The target is the nucleoid-associated protein YbaB from Streptosporangiaceae.

Target sequence: MEEHELLGLAERLPEALAEMEAAVEAWSGRRFHGTADEGRVVATVDALGSLLDLEIHVLSRRRLDGASLGEAVVAAVGAAEEAAARAKDEMMHGLRLGSLPSLGELLGGARRDFERRSGFPA

Starting minibinder sequence: SAANAANAGIHRFSFERAPGTPPDVKATDADVRDFYVRIYDQLTDRSFEATLDTPRGSFDVRIEPAAAQ

A model of the two together, with the target as the first chain:
């Protein structure tokens, strides 16, 4: 990598890092929901898929015995965890498609410079 | 009345990792189900606290009635 190309990469790195930090901050605050029993059981998880809240409508208590309501809880929690996983995949895919323009430019430049100097795709 | 409000409401369970539970421990779907089966007869129109125990650690659970949205 030529010196001026390395200096150009170094000058863009702070912007890319700031974009990444902002994306991580926005992601860490997201919450995801799953439902069961026609919306009467609602689970909420954080961005890591950890359960934060479970809401159970009194009508679910009156309609279902304990075992059936337990199954509804499992369904709601599973749906919330799946929603979080799907959103994580979409966010990670969007990063590669340029949701963070400075990071995309930095990574593309570094990869092209490596390929030019080495003769191999990296 | 209070009884009518409880019959129209929602019970909210808020989960926090208890002190001493490793940070990588999560309550599984089955743990939450088993916990609920044990306590659902104790649900009232008042808030209370309980513990969800798992083989790897415990979670403090606050249970409270809330108005339906």

All complexes were modelled rather than measured, and every binding outcome is a prediction drawn from those models.

The mutation Phe15→Val, in the binder's first strand, was predicted to disfavor binding relative to the starting design, which served as the initial reference. Phe15 had lain against target Leu51, Leu52, Asp53 and Leu54, with a backbone hydrogen bond to Leu52. The valine variant could not be placed reliably on the target, perhaps because a short, branched side chain cannot cover this largely nonpolar stretch. Phe15 was kept.

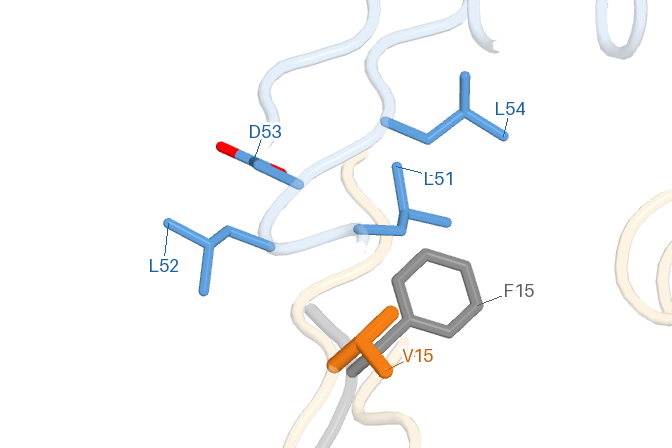
Phe15→Val, with the old side chain in gray, the new one in orange, and target Leu51, Leu52, Asp53 and Leu54 in blue. Each close-up shows one of several predicted models, with close polar atoms joined by dashes; the discussion ignores those that don't recur across predictions.

Variant Val32→Glu, in the binder's first helix, was computed to be affinity-lowering. Val32 had rested against target Leu51 and Val73, whereas glutamate yielded no dependable model of the complex. Burying a carboxylate among hydrophobic side chains is costly, which probably accounted for the loss. The mutation was dropped.

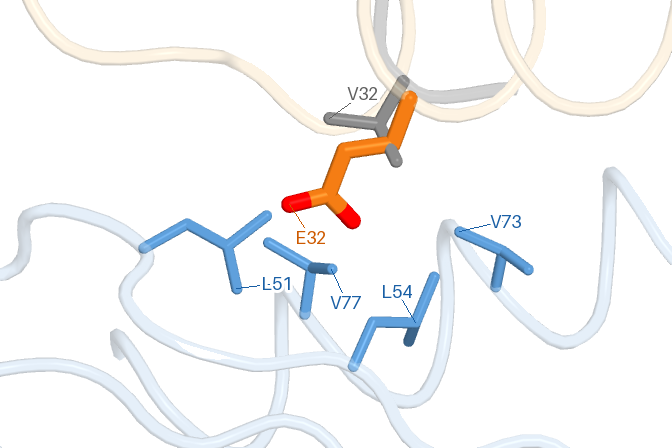
Val32→Glu, with the variant laid onto the earlier design's pose, beside target Leu51, Leu54, Val73 and Val77.

As far as predicted binding went, His11→Ala in the binder's first strand was neutral. Both residues made the same backbone hydrogen bond with target Ile56, suggesting that the imidazole had contributed little. Elsewhere, binder Tyr40 gained a hydrogen bond to the backbone of target Arg61. The reference stayed as it was.

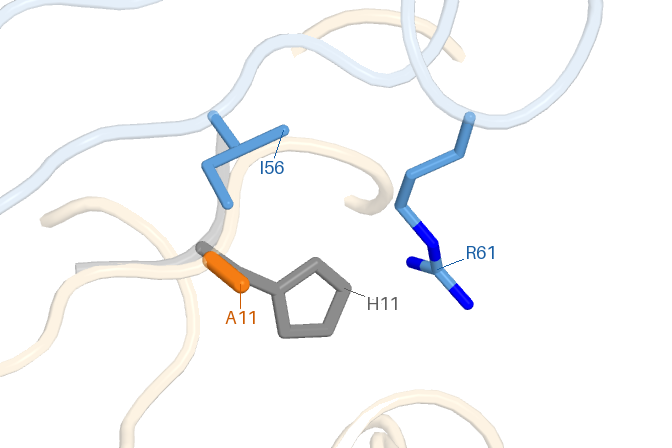
His11→Ala, shown with target Ile56 and Arg61.

In the Arg12→Ala variant, modelled binding was weaker than in the reference. From the binder's first strand, Arg12 had leaned on target Glu55 and formed a salt bridge with it. With alanine, the binder's placement became uncertain. A methyl group offers an acidic surface neither charge pairing nor hydrogen bonds, a likely reason for the decline. Arginine was retained.

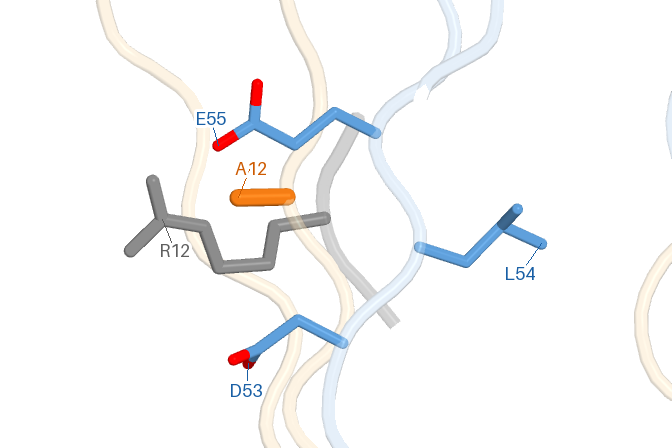
Arg12→Ala, opposite target Asp53, Leu54 and Glu55.

Asp29→Ile, in the binder's first helix, had a neutral influence on predicted binding. Isoleucine kept the contacts with target Val74 and Val77 and removed a negative charge near target Glu81, while binder Val32 lost touch with target Val73. Either the repulsion had been mild or its relief was offset by the lost packing. The mutation was not carried forward.

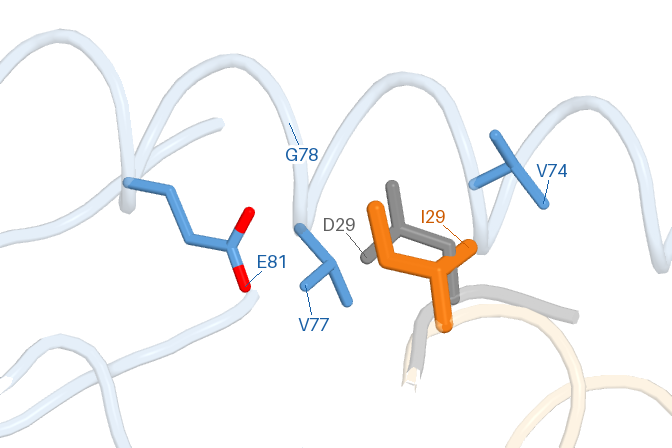
Asp29→Ile, near target Val74, Val77, Gly78 and Glu81.

Variant Gly9→Asp, in the binder's first strand, was predicted to be affinity-enhancing. The backbone pairing with target Val58 persisted, and the backbone of Asp9 added a hydrogen bond to target His57. Since the carboxylate made no evident contact, the benefit may have come from restraining a flexible glycine position. This variant became the reference.

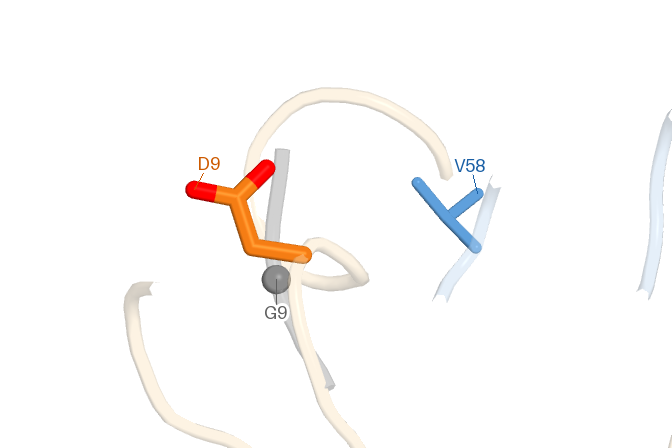
Gly9→Asp, next to target Val58.

For binding to the target, Arg12→Glu was computed to be detrimental. Glutamate still lay against target Glu55 and also touched Asp53, but the salt bridge had given way to a negative charge beside both acids. Electrostatic repulsion was the natural inference, and the Gly9→Asp design remained the reference.

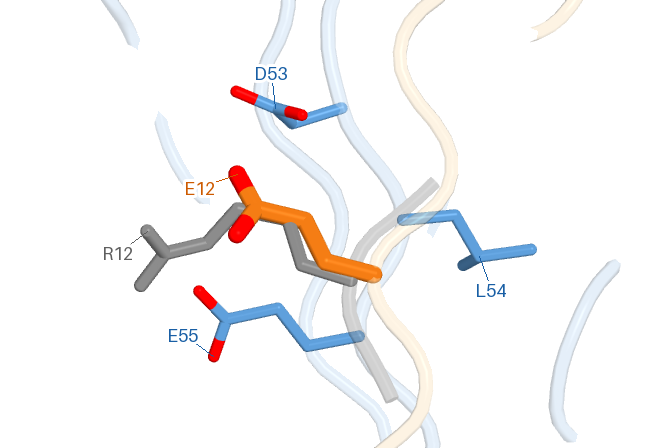
Arg12→Glu, shown with target Asp53, Leu54 and Glu55.

In the Phe15→Tyr variant, predicted binding was about as strong as in the reference. Tyrosine preserved the backbone hydrogen bond with target Leu52 and the packing against Leu51, Leu52 and Asp53, though not against Leu54. Set beside the valine result, this suggested that a broad aromatic ring mattered and that a hydroxyl on it was tolerated. Phenylalanine stayed.

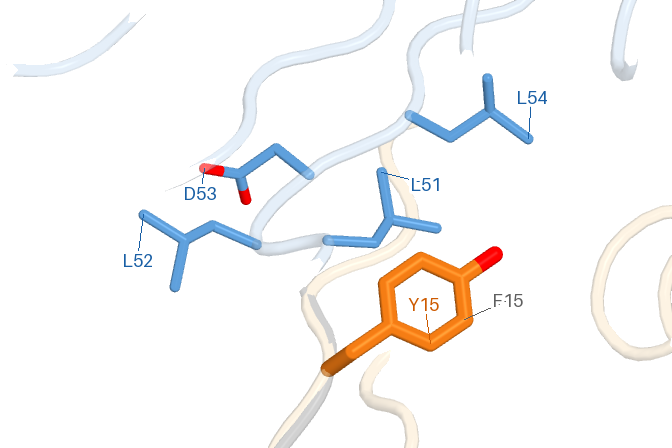
Phe15→Tyr, alongside target Leu51, Leu52, Asp53 and Leu54.

Ala8→Pro, in the loop preceding the binder's first strand, had no appreciable influence on modelled binding. Alanine and proline alike only grazed target Val58. The position apparently accommodated proline's constrained backbone without profiting from it, and Ala8 was kept.

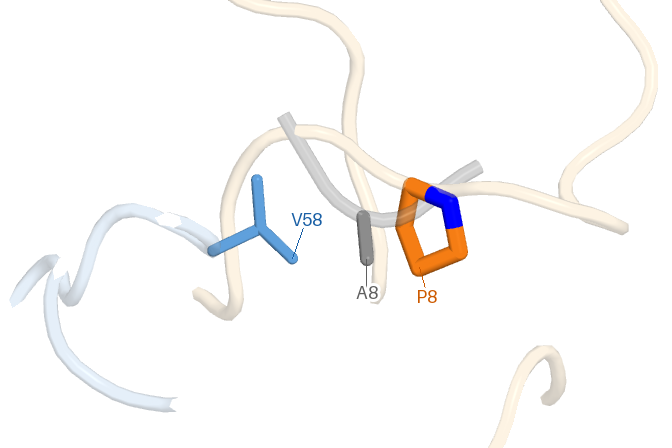
Ala8→Pro, shown with target Val58.

Variant Arg12→His was predicted to be affinity-preserving. Histidine gave up the salt bridge with target Glu55 but still rested against it, and hydrogen-bonded to target Asp53 as binder Ser14 lost its own bond to that residue. A hydrogen-bond donor could seemingly stand in for arginine where alanine and glutamate could not. The reference was unchanged.

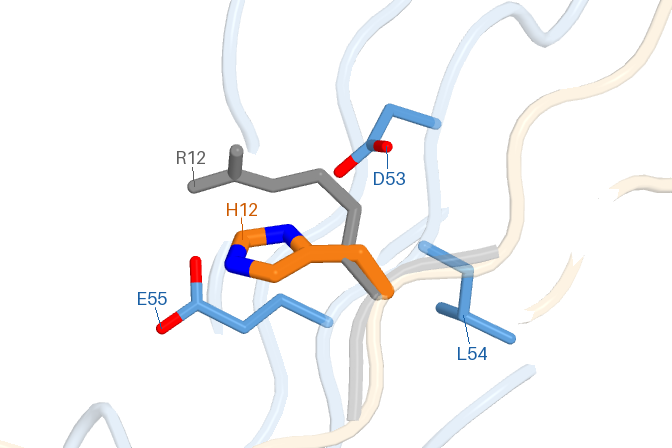
Arg12→His, facing target Asp53, Leu54 and Glu55.

In terms of computed binding, the binder loop mutation Ala5→Asp was neutral. Neither residue held a consistent contact with the target, so the added charge probably remained in solvent, away from the interface. The mutation was not adopted.

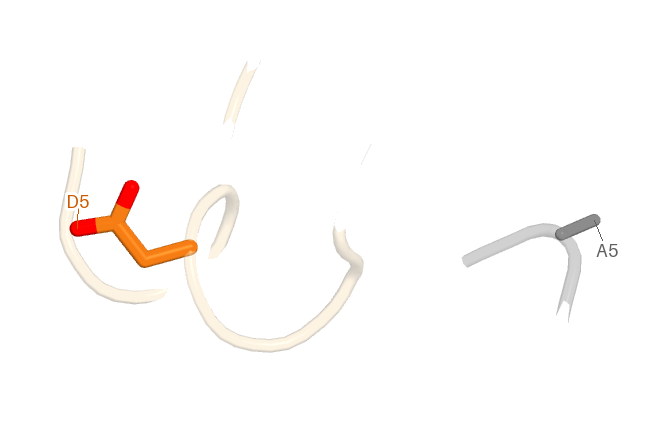
Ala5→Asp, with the old binder laid onto the new pose and no target residue near enough to be drawn.

In the His11→Phe variant, predicted binding was far stronger than in the reference. Phenylalanine retained the backbone hydrogen bond with target Ile56 and added packing against target Val58 and Arg61. A large nonpolar ring can cover both a valine and the aliphatic stem of an arginine, which plausibly explained why it helped where alanine had changed little. The helix contacts also shifted: binder Val32 traded target Leu51 for Val74, and binder Tyr36 reached target Leu54 and Val73. Packing was lost between binder Arg12 and target Glu55, and between binder Asp29 and target Val77. The reference now carried Gly9→Asp and His11→Phe.

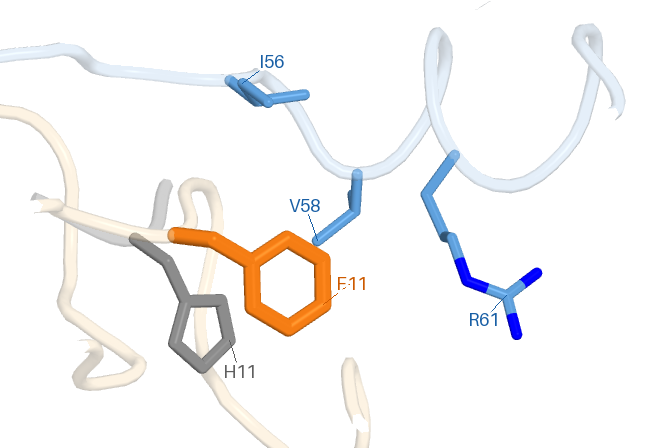
His11→Phe, beside target Ile56, Val58 and Arg61.

Phe13→Leu, in the binder's first strand, had a neutral effect on predicted binding. Leucine kept the backbone hydrogen bond and packing with target Leu54 but no longer reached Ile56. Binder Tyr36 exchanged target Leu54 for Leu69, while binder Val32 and Arg33 parted from target Val73 and Gly70, respectively. A smaller hydrophobic residue seemed sufficient here, but Phe13 remained in the reference.

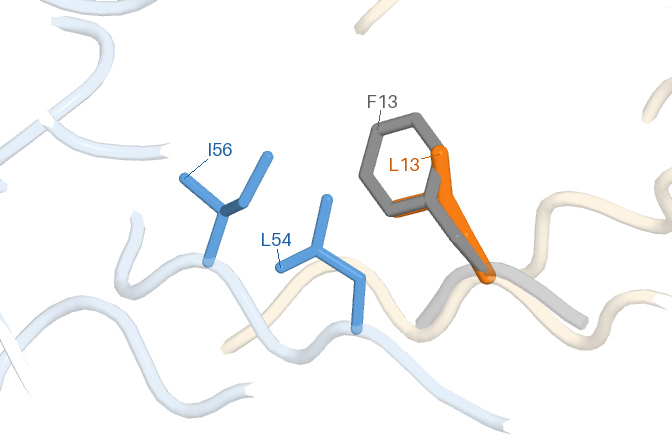
Phe13→Leu, shown with target Leu54 and Ile56.

Variant Phe15→Leu was computed to be strongly affinity-lowering. Leucine held on to target Leu51 and Leu52, including the backbone hydrogen bond, but lost Asp53 and Leu54. Binder Tyr36 moved from target Leu54 to Leu69 and binder Tyr40 lost its packing with target Leu64, while binder Lys26 and Arg33 picked up target Ser50 and Val74, respectively. Tyrosine at position 15 had also missed Leu54, without penalty, so the likelier cause was the absence of an aromatic ring, as with valine. The mutation was discarded.

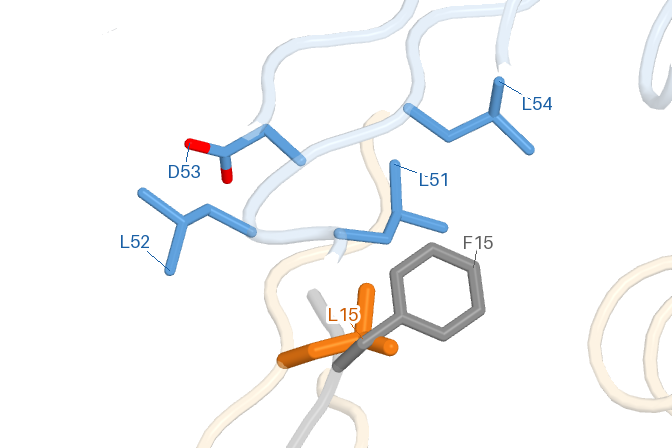
Phe15→Leu, near target Leu51, Leu52, Asp53 and Leu54.

As far as modelled binding went, Val32→Trp was detrimental. Valine had touched target Val73 and Val74, whereas tryptophan touched Leu51, Leu54 and Val73. Along the same helix, binder Arg33, Tyr36 and Tyr40 lost their packing with target Gly70, Leu54 and Leu64, respectively. The bulky indole may have displaced its neighbors; together with the glutamate result, this pointed to a site suited to a small nonpolar residue. Val32 stayed.

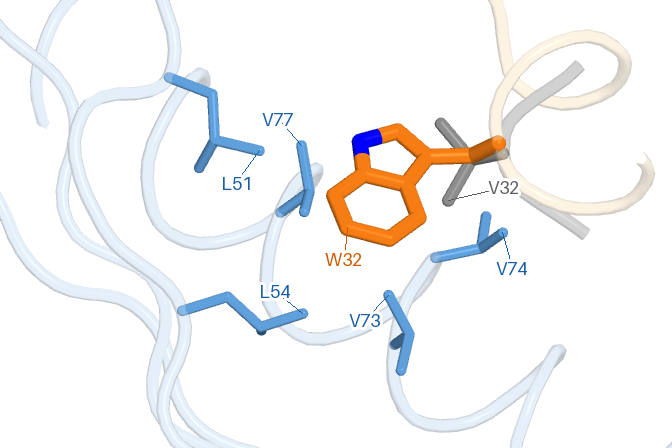
Val32→Trp, among target Leu51, Leu54, Val73, Val74 and Val77.

In the Ala8→Val variant, binding was predicted to be weaker than in the reference. Valine, like alanine, merely brushed target Val58. Elsewhere, binder Phe11 lost target Arg61, binder Tyr36 lost target Leu54, and binder Val32 switched from target Val74 to Leu51. Binder Arg12 regained packing with target Glu55, and binder Asp29 approached the like-charged target Glu81. The local contacts did not explain why valine was costly when proline had been tolerated. Alanine was retained.

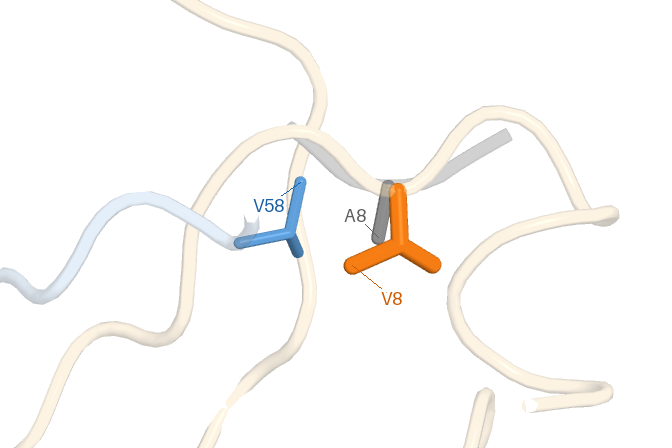
Ala8→Val, next to target Val58.

Tyr40→Leu, in the binder's first helix, was predicted to disfavor binding. In the reference, Tyr40 lay against target Arg61, Leu64, Asp65, Gly66 and Leu69. Its hydroxyl hydrogen-bonded to the backbones of Arg61 and Leu64, and both its hydroxyl and its backbone bonded to the Arg61 side chain. Leucine kept only the packing with Gly66 and Leu69. Binder Phe11, Phe15 and Asp29 also lost target Val58, Leu54 and Val74, respectively. New contacts from binder Arg12 to target Glu55 and binder Ala27 to target Leu51, and a hydrogen bond from binder Thr28 to target Glu81, did not compensate. Loss of tyrosine's polar network was the probable cause, and Tyr40 was kept.

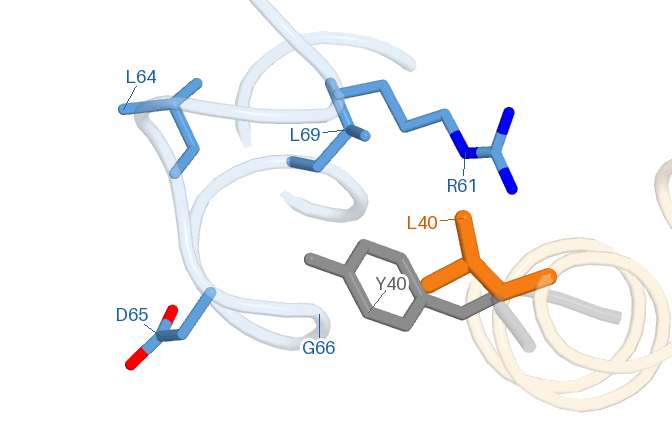
Tyr40→Leu, shown with target Arg61, Leu64, Asp65, Gly66 and Leu69.

Variant Tyr36→Ile, also in the binder's first helix, was computed to be strongly affinity-enhancing. Tyrosine had contacted Leu54 and Ile56 on the target's strand and Val73 on its helix. Isoleucine settled wholly against that helix, at Leu69, Gly70 and Val73, and binder Lys26 gained a contact with target Ser50. A compact nonpolar side chain may have fitted the shallow surface over Gly70 better than a long, polar-tipped ring could. This variant became the reference.

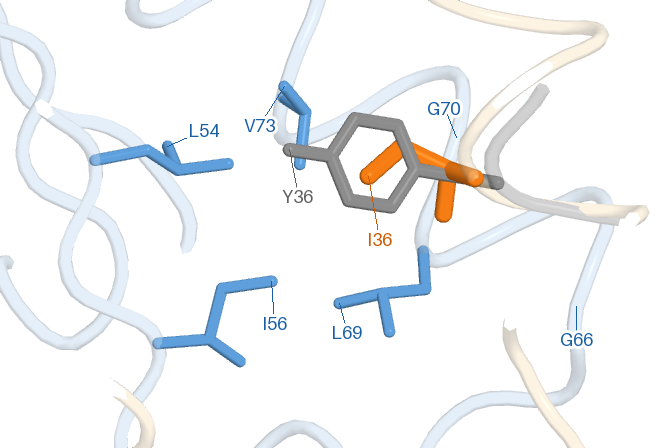
Tyr36→Ile, among target Leu54, Ile56, Gly66, Leu69, Gly70 and Val73.

The best design overall combined Gly9→Asp, His11→Phe and Tyr36→Ile. It had a confidently modelled interface and was predicted to bind far better than the start.

Final minibinder sequence: SAANAANADIFRFSFERAPGTPPDVKATDADVRDFIVRIYDQLTDRSFEATLDTPRGSFDVRIEPAAAQ

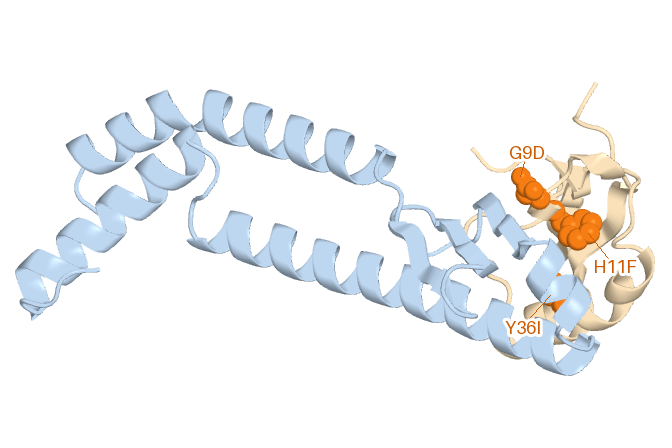
The whole final complex, with the target in pale blue, the binder in pale orange and the side chains that differ from the start as orange spheres.

The predictions favored a binder strand that paired its backbone at positions 9, 11, 13 and 15 with target Val58, Ile56, Leu54 and Leu52. Along the binder strand, they preferred aspartate to glycine at 9, phenylalanine at 11, a hydrophobic residue such as phenylalanine or leucine at 13, and an aromatic ring at 15. Position 12 called for arginine or histidine to meet the target's acidic Asp53 and Glu55.

On the binder helix, they favored compact nonpolar residues against the target helix, valine at 32 and isoleucine at 36, with tyrosine at 40 to hydrogen-bond to target Arg61 and Leu64. Binder positions 5 and 29 tolerated the mutations tried. The choices to avoid, by these predictions, were valine or leucine at 15, alanine or an acid at 12, an acid or great bulk at 32, leucine at 40 and valine at 8.